A nanobody against a putative plant serine/threonine protein kinase

The target was a putative non-specific serine/threonine protein kinase from Pentapetalae, possibly only one domain of it: MERITWFFMIVYYYCCMASLTMAAQTNISTDQSALLALKSCITHDPQNKILSNWSTTTQVCNWAGVTCGAGHHRVTDLNISNFGLVGTIAPELGNLSFLVNMDFTNNNFHGSLPQELSRLRQLKFICFRLNRLMGIIPSWLGSLSKLQTINLRGNKFSGSIPTAMCNLSVLQVINLGYNQLSGTLRT

The starting binder was a 122-residue nanobody (VHH): QVQLVESGGGLVQAGGSLRLSCAASGRGYRIYLAGWFRQAPGKERDIVAAIYASSGSAYYADSVKGRFTISRDNAKNTVYLQMNSLKPEDTAVYYCNALLQHLETGILIKSWGQGTQVTVSS

The predicted pose of the binder on its target:
Amino acid sequence: MERITWFFMIVYYYCCMASLTMAAQTNISTDQSALLALKSCITHDPQNKILSNWSTTTQVCNWAGVTCGAGHHRVTDLNISNFGLVGTIAPELGNLSFLVNMDFTNNNFHGSLPQELSRLRQLKFICFRLNRLMGIIPSWLGSLSKLQTINLRGNKFSGSIPTAMCNLSVLQVINLGYNQLSGTLRT
Amino acid sequence: QVQLVESGGGLVQAGGSLRLSCAASGRGYRIYLAGWFRQAPGKERDIVAAIYASSGSAYYADSVKGRFTISRDNAKNTVYLQMNSLKPEDTAVYYCNALLQHLETGILIKSWGQGTQVTVSS
């Protein structure tokens, strides 16, 4: 009786530790789910770059615009520039925890930047140049401590640049031209 | 190349005052948004105050409200931090930080000053 109880306590301990370890980790299937959520937010794909290419029958790292890191094989770069896409920015992109570079240049994305992108702690380069994005420039950008470049030129962003941008110690360049921002940033 | 030049730090007794200056040097840029940060030994760098150059709107950390005043002089491309009623807890290296707008392109670059020591003795 005591040996059986002791065995179950040991098994429970190791199962609990394994479960906690697994719950703290993500893998390429996490990245796949995030990208499929973005695919579901795309209403038009005139060059057929995503709706036909991003399929569960192929490897995520071979998808158009997707680059994975050596060694860990997680998505580090998402470059869907110049695809002519129409849609919104999926909040689930915040689950791409290894993402370093996000380039959505020259599409027709609309709506606002979702708060969930604040989870992208590895992000160094954000480019949403030439889209139809709107709303304020969010203060949570100031929590992305590795950001070096922010390019939001040619959108419909309004308000002022948040003071939280002062917190970004490695930020080098911000391009905000051709928006609806207050101050002296107009065309 | 654009640099931020800080001045005005030093040693002062508790209850005293200091005025920090931060001037943006270099042609073709103006301050869009500037702030002061401080870092005490063994502590993280914290925001103290910030100001938008065009509107003059200012923001303060709770720990300095009513004692510190941030201001700007756009003609001199300079921001100031007037520090009154100084406490020993205000002892830190103070850093100027600014978003500088390129006048022709509108592109913003970020720059840090080298830091200036403020020491408040009891």

The site lay near the target's C-terminus and took in a loop around Ile161, a short helix bearing Thr163 and Cys166, a strand containing Ile174 and Asn175, and a loop running through Ser182, Gly183 and Leu185. The binder's CDR1 and CDR2 met the loops and helix, while CDR3 paired with the strand through the backbone of Leu108 and reached the helix through Lys110. Residues are numbered sequentially along each chain, without an antibody numbering scheme.

All structures and changes in binding were predicted computationally, and none was confirmed by measurement. Each round mutated the best design so far and was compared with it.

Round 1. Adding R30S/I107T was predicted to weaken binding, and the mutations were dropped. The binder's Arg30, in CDR1, had made no lasting contact, while Ile107, in CDR3, had rested against the target's Asn175. Threonine offers less nonpolar surface than isoleucine, but the variant could not be placed reliably on the target, and neither mutation could be singled out.

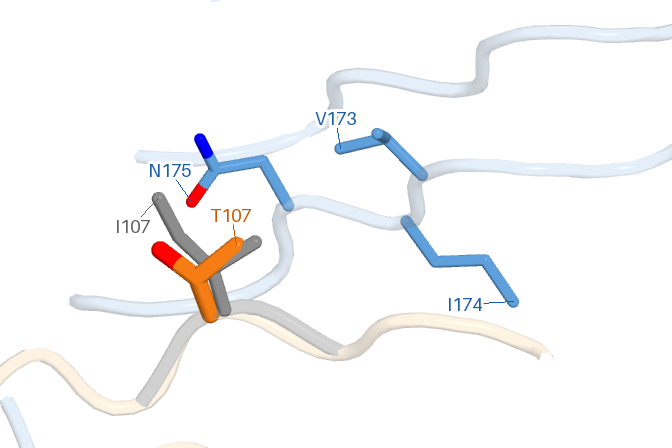
I107T beside the target's Val173, Ile174 and Asn175, with the old side chain gray, the new one orange and target residues blue, as in all the close-ups. These views use one predicted model apiece and draw its polar contacts as dashes; the text counts only contacts that most of the models share.

Round 2. R30K/Y32R/I107V made the binder less sticky toward the target in the model and was discarded. The binder's Tyr32, in CDR1, had lain against the target's Ile161, Gly183 and Leu185 and hydrogen-bonded to the Ser182 backbone. Arginine brought a charge to this largely nonpolar patch, a plausible cost, whereas the other mutations were conservative. No dependable structure emerged to separate their effects.

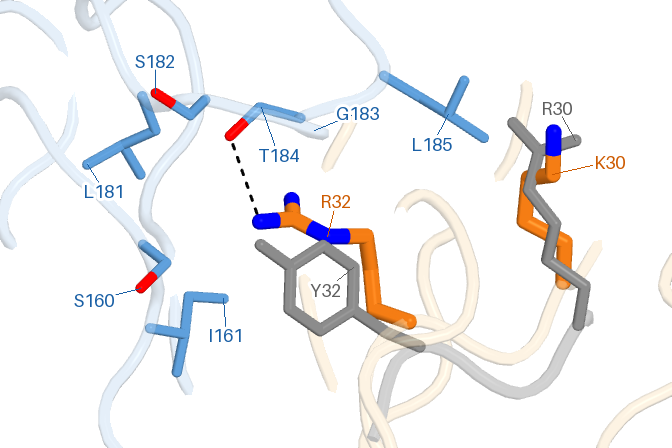
Y32R and R30K with the target's Ser160, Ile161 and Leu181 to Leu185.

Round 3. The Y52Q/Y59G variant was predicted to bind less tightly than the best design so far and was set aside. In the binder's CDR2, Tyr52 had covered the target's Ser160, Ile161 and Thr163 and hydrogen-bonded to the Ile161 backbone, while Tyr59 only grazed Thr163. Losing the ring at 52 seemed the likelier cause, although the binding geometry was uncertain and glycine could also have loosened CDR2.

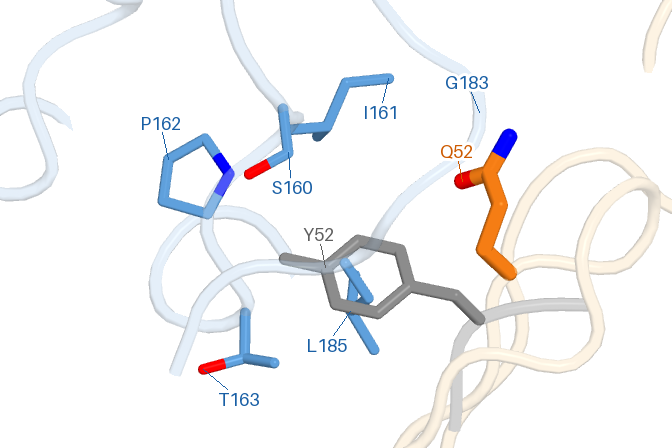
Y52Q with the target's Ser160 to Thr163, Gly183 and Leu185.

Round 4. For predicted binding, L33F/L99Q was strongly detrimental, and both leucines were retained. The binder's Leu33, in CDR1, had sat against the target's Thr163 and Cys166, and Leu99, in CDR3, against Ile174. Phenylalanine may have crowded the helix, or glutamine may have put a polar amide on a greasy surface. The model offered no trustworthy arrangement to decide between them.

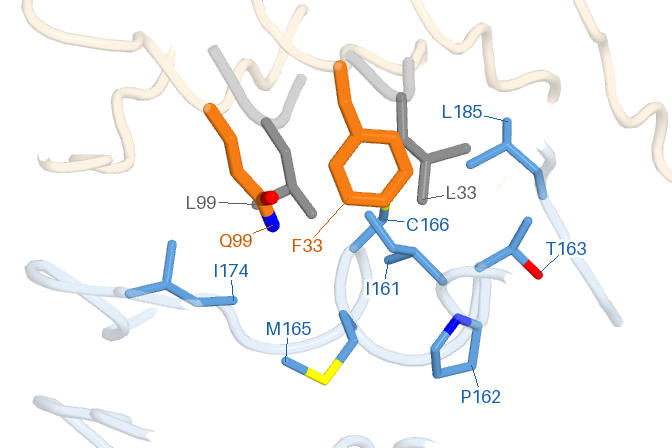
L33F and L99Q among target residues including Ile161, Thr163, Cys166 and Ile174.

Round 5. A50D left the nanobody a weaker binder by prediction and was not kept. Its Ala50, in CDR2, had placed a methyl group against the target's Thr163. The variant's position could not be established, but aspartate is both larger and charged, and probably could neither fit this close contact nor stay hydrated in it.

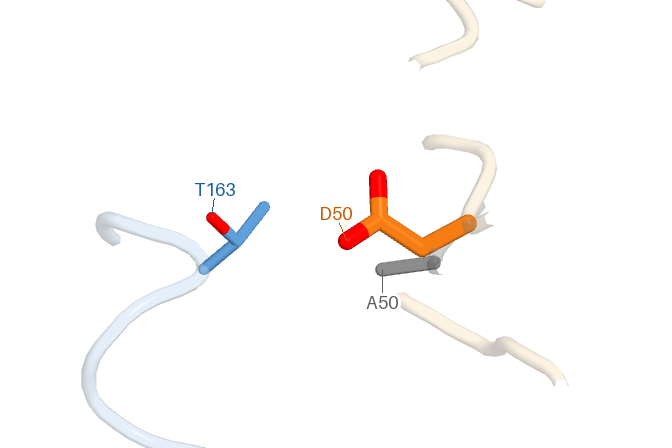
A50D next to the target's Thr163.

Round 6. Introducing Y32H/Y52Q/K110L was expected to make binding much weaker, and the variant was abandoned. It replaced both binder tyrosines beside the target's Ile161. It also removed Lys110, which had hydrogen-bonded to the backbone of the target's Met165, Cys166 and Leu168 and leaned on Cys166, Leu168 and Leu171. With so much altered and no credible complex, the loss could not be assigned to any one mutation.

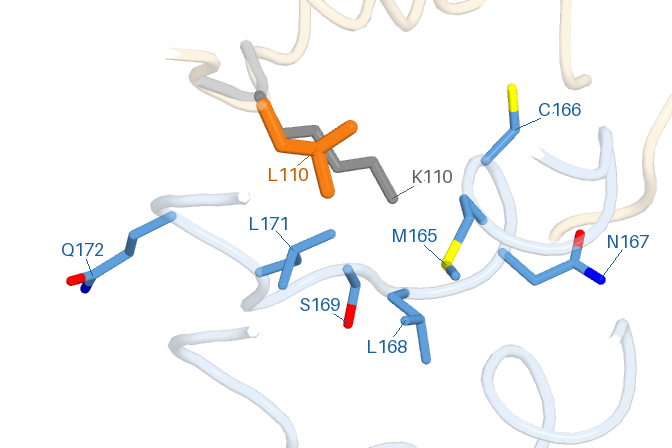
K110L, with the variant laid onto the earlier design's pose, near the target's Met165 to Ser169, Leu171 and Gln172.

Round 7. In the model, L33Y/Y59F/L99F rendered the binder less sticky, so it went no further. The binder's Tyr59, at the fringe of the interface, lost only a hydroxyl, but the leucines facing the target's Thr163, Cys166 and Ile174 both became aromatic. Rigid rings may have been too bulky for those spaces, though no firm placement was available to confirm it.

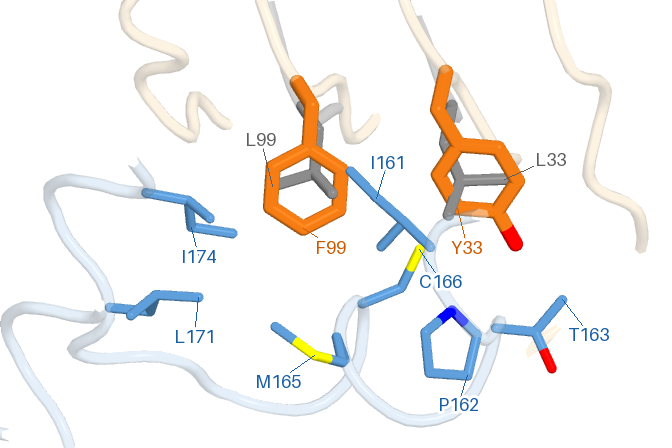
L99F and L33Y with target residues including Thr163, Met165, Cys166 and Ile174.

Round 8. The Y52F variant was computed to bind less tightly than the best design so far, and tyrosine stayed. Phenylalanine preserved the ring that had covered the target's Ser160, Ile161 and Thr163 and removed only the hydroxyl. The resulting complex was too uncertain to inspect, but the comparison suggested that the hydrogen bond to the Ile161 backbone mattered.

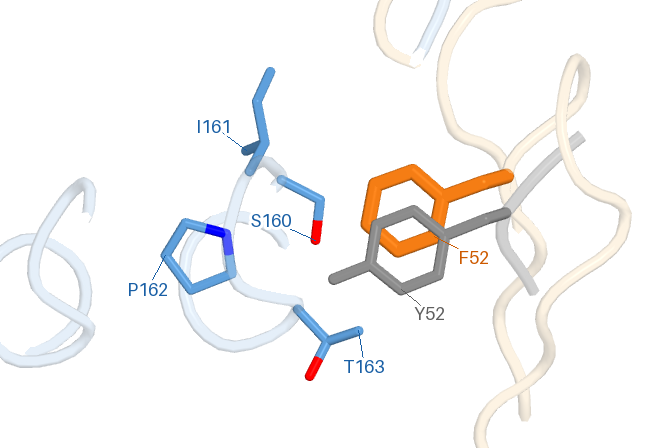
Y52F alongside the target's Ser160, Ile161, Pro162 and Thr163.

Round 9. As far as modelled binding went, Y32R was detrimental, and it was rejected. Tested alone, it showed that this mutation could have accounted for the decline in round 2. No reliable contacts could be read, but a long, charged side chain was presumably a poor partner for the target's Ile161 and Leu185.

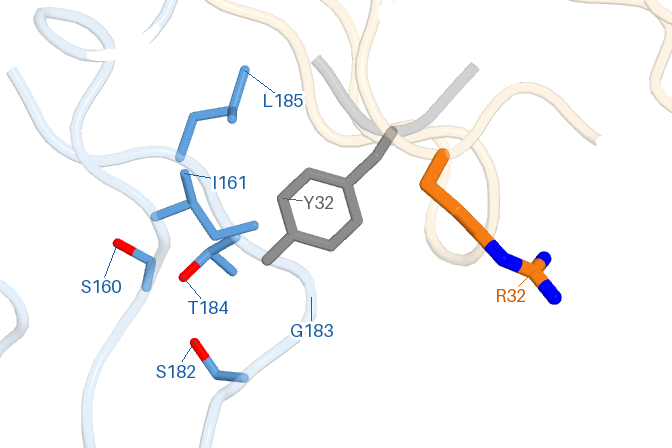
Y32R facing the target's Ser160, Ile161 and Ser182 to Leu185.

Round 10. Y32G/N97Y/I107F left a binder predicted to be weaker and was not carried forward. Glycine removed the side chain that had bridged the target's Ile161 and Leu185. In the binder's CDR3, rings replaced Asn97, which had brushed the target's Cys166, and Ile107, beside Asn175. The model settled on no convincing complex, leaving each mutation's share unknown.

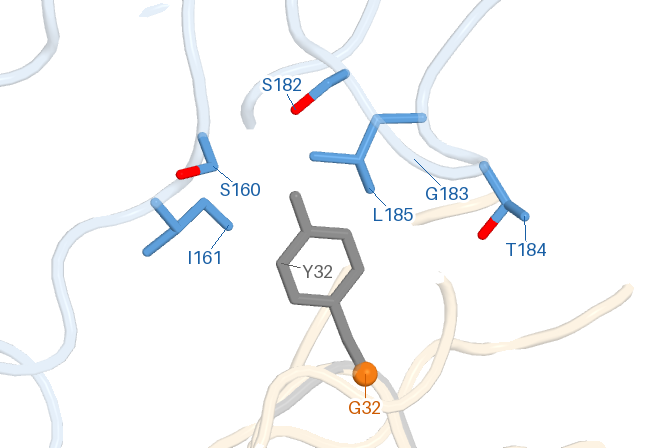
Y32G, with the variant laid onto the earlier design's pose, near the target's Ser160, Ile161 and Ser182 to Leu185.

Round 11. Adding Y32N was predicted to make little difference to binding, and the starting design remained the best so far. The binder's Asn32 only skimmed the target's Ile161, Gly183 and Thr184, giving up the tyrosine's packing and its bond to Ser182. Elsewhere, the binder's Leu108 gained contact with the target's Leu176, and its framework Phe37 lost contact with Asn167. The ring at 32 thus appeared dispensable, with a small neutral amide tolerated where arginine was not.

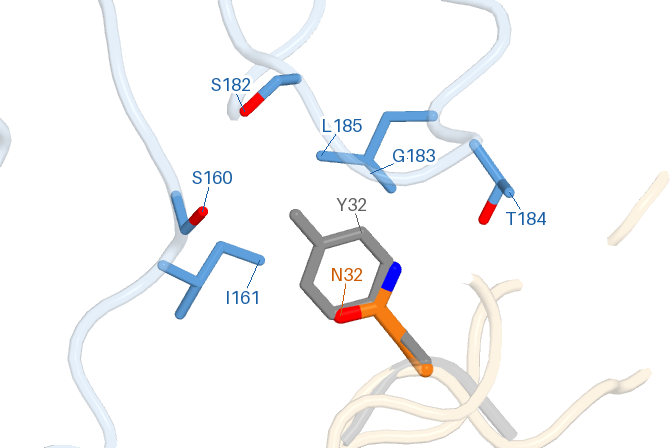
Y32N with the target's Ser160, Ile161 and Ser182 to Leu185.

Round 12. R30Q made the binder no more or less sticky in the model and was not adopted. Neither arginine nor glutamine at this CDR1 position held a steady contact with the target, which probably explained the indifference. The binder's Tyr52 picked up a hydrogen bond to the target's Thr163 backbone without evident benefit.

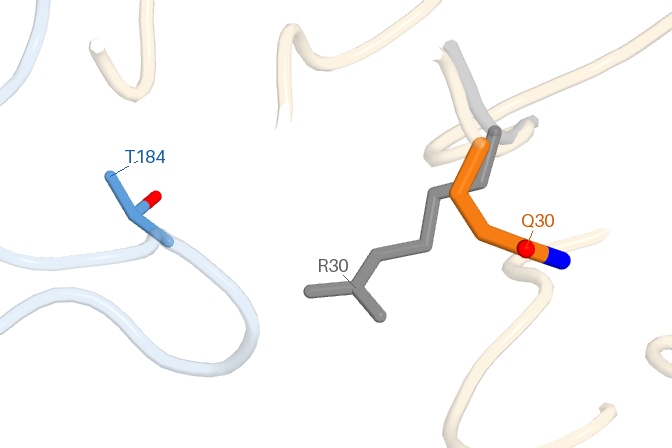
R30Q near the target's Thr184.

Round 13. The G106K variant was expected to bind less tightly than the best design so far and was dropped. The binder's Gly106, in CDR3, had made only glancing contact with the target's Leu185, and the variant had no well-defined placement, so the contacts did not explain the loss. Glycine may have allowed a bend in the loop that lysine resisted.

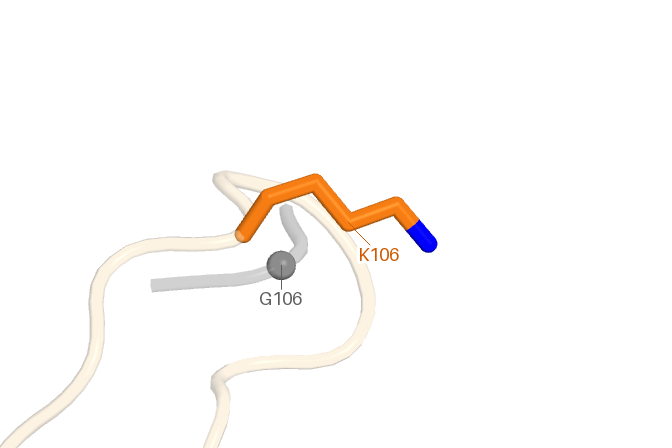
G106K, with no target residue close enough to be drawn.

Round 14. For computed binding, L99D was severely detrimental, and leucine was kept. The binder's Leu99 had lain against the target's Ile174, and aspartate would have pressed a carboxylate onto that hydrocarbon surface. No secure structure was obtained, but the cost of stripping water from the charge was a likely cause, in keeping with the large predicted loss when glutamine occupied this position in round 4.

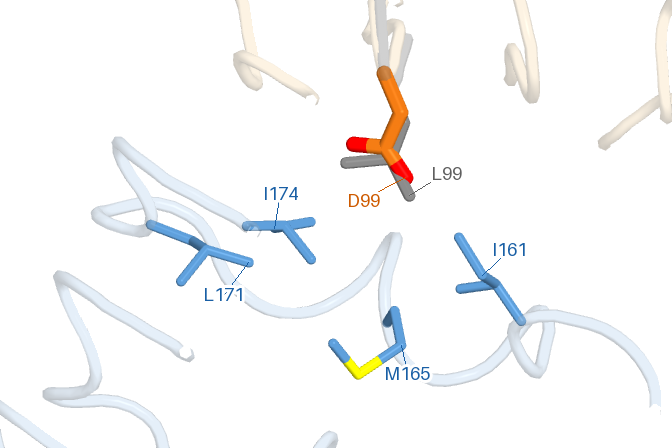
L99D among the target's Ile161, Met165, Leu171 and Ile174.

Round 15. S54Y left the nanobody a stronger binder by prediction, and this variant became the best design so far. In CDR2, Ser54 had hardly reached the target's Gly183, whereas Tyr54 lay against both Ser182 and Gly183. Glycine leaves its backbone exposed, and a flat ring probably made good use of that surface. The binder also gained hydrogen bonds from Arg30 and Tyr52 to the backbone of the target's Gly183 and Thr163, respectively, and from its Thr105 backbone to Thr187. Its Lys110 lost the bond to Met165.

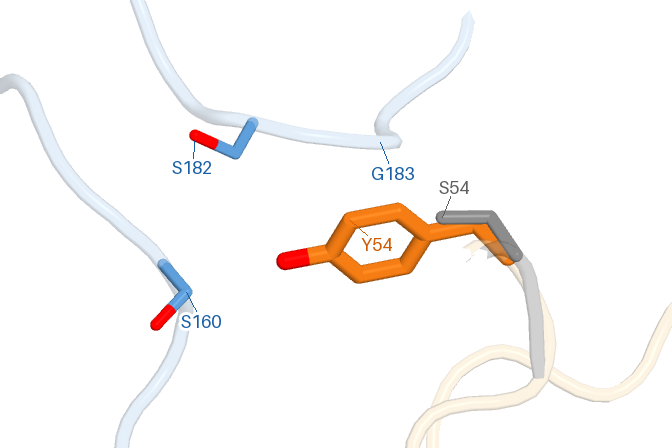
S54Y beside the target's Ser160, Ser182 and Gly183.

Round 16. Adding N97W/L108V to the S54Y design was predicted to tighten binding, and both mutations were carried forward. The binder's Trp97 settled against the target's Cys166, which asparagine had only brushed. Val108 kept the backbone pairing and side-chain contact with the target's Ile174 but no longer reached Leu176. The binder's Leu99 shifted from Ile174 to Ile161, and its Glu104 backbone bonded to Arg186, while Leu33 lost its packing on Cys166 and Tyr52 on Ile161. Covering the cysteine with an indole may have helped, as may valine's preference for strands, but neither was tested alone.

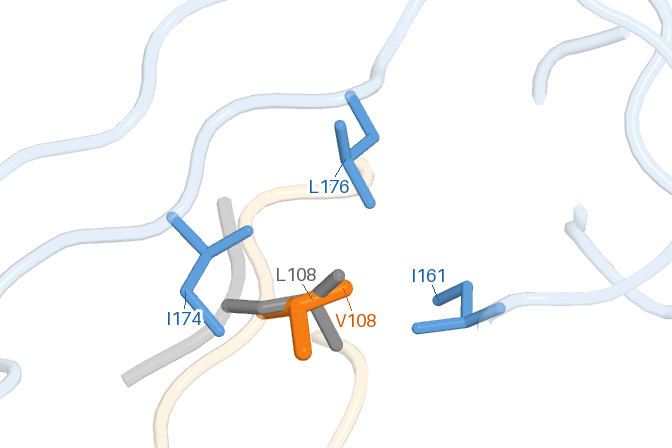
L108V with the target's Ile161, Ile174 and Leu176.

Round 17. T105D/I107F/K110L rendered the binder stickier in the model, and these CDR3 mutations joined the best design so far. Thr105 had grazed the target's Arg186; Asp105 instead hydrogen-bonded to Arg153 through its own backbone. Phe107 rested on the target's Asn175, which isoleucine by then scarcely touched. Leu110 stayed against Cys166 while giving up the lysine's bonds to the Cys166 and Leu168 backbone. The binder's Tyr32 and Gln101 gained packing on the target's Leu185, whereas Leu103 lost it and Tyr32 left Thr184. Added nonpolar contact may have outweighed the lost bonds, though no mutation could be credited alone. I107F and K110L had each appeared in an unfavorable combination earlier, which shows how little a group's outcome says about its members.

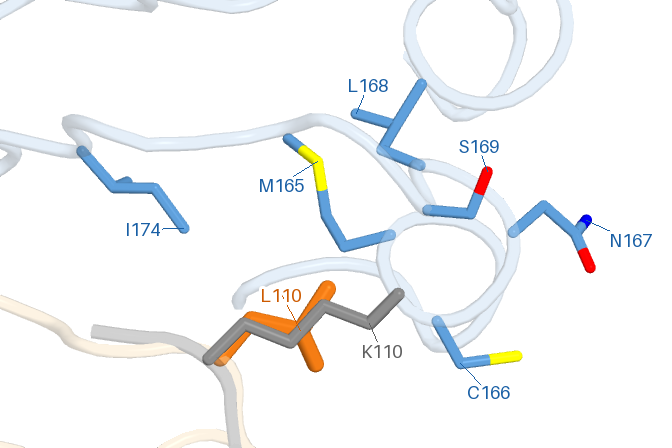
K110L near the target's Met165 to Ser169 and Ile174.

Round 18. The L33Q variant was predicted to bind far less tightly than the best design so far and was discarded. The binder's Leu33 had still been seated against the target's Thr163. The variant could not be positioned with any certainty, but glutamine probably brought an amide lacking hydrogen-bond partners into a close nonpolar contact. Together with the aromatic replacements in rounds 4 and 7, this suggested a need for a moderately sized aliphatic side chain.

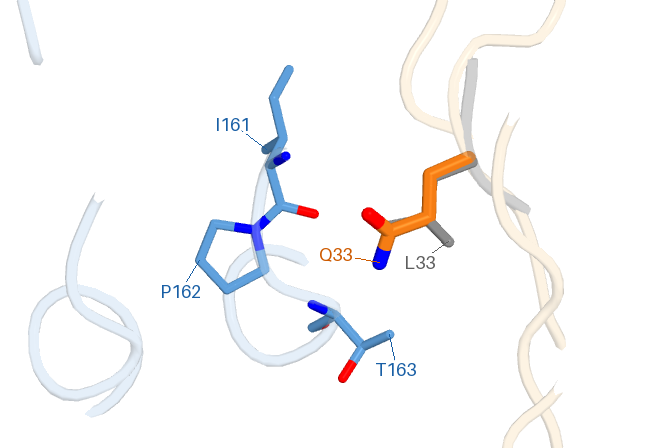
L33Q, with the variant laid onto the earlier design's pose, beside the target's Ile161, Pro162 and Thr163.

The best design overall came from round 17 and carried S54Y/N97W/T105D/I107F/L108V/K110L. It was predicted to bind far better than the starting nanobody, although its modelled interface was only moderately certain. Its sequence was: QVQLVESGGGLVQAGGSLRLSCAASGRGYRIYLAGWFRQAPGKERDIVAAIYAYSGSAYYADSVKGRFTISRDNAKNTVYLQMNSLKPEDTAVYYCWALLQHLEDGFVILSWGQGTQVTVSS

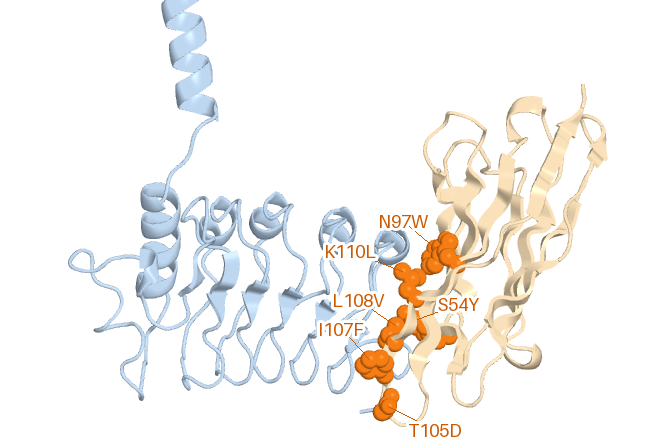
The whole final complex, with the target pale blue, the binder pale orange and the side chains that differ from the start as orange spheres.

For this target, the predictions favored compact nonpolar side chains at the center of the interface: the binder's Leu33 and Ala50 against the target's Thr163, and Leu99, which finally rested on Met165. Around them they favored Tyr52, whose hydroxyl could bond to the target's Ile161 backbone, and Tyr54, which covered Ser182 and Gly183 and finally hydrogen-bonded to Ser160. Tyr32 spanned the target's Ile161 and Leu185, although asparagine had served about as well in the starting design.

In CDR3, the predictions favored Trp97 and Leu110 around the target's Cys166, Phe107 on Asn175, Val108 paired with Ile174, and Asp105 near Arg153, all supported only in combination. The binder's Gln101 also bonded to the backbone of the target's Gly183 and Leu185. The predictions disfavored charged replacements at binder positions 32, 50, 99 and 106, glutamine at 33, and loss of the Tyr52 hydroxyl. Less conclusively, they also argued against aromatic bulk at 33 and 99.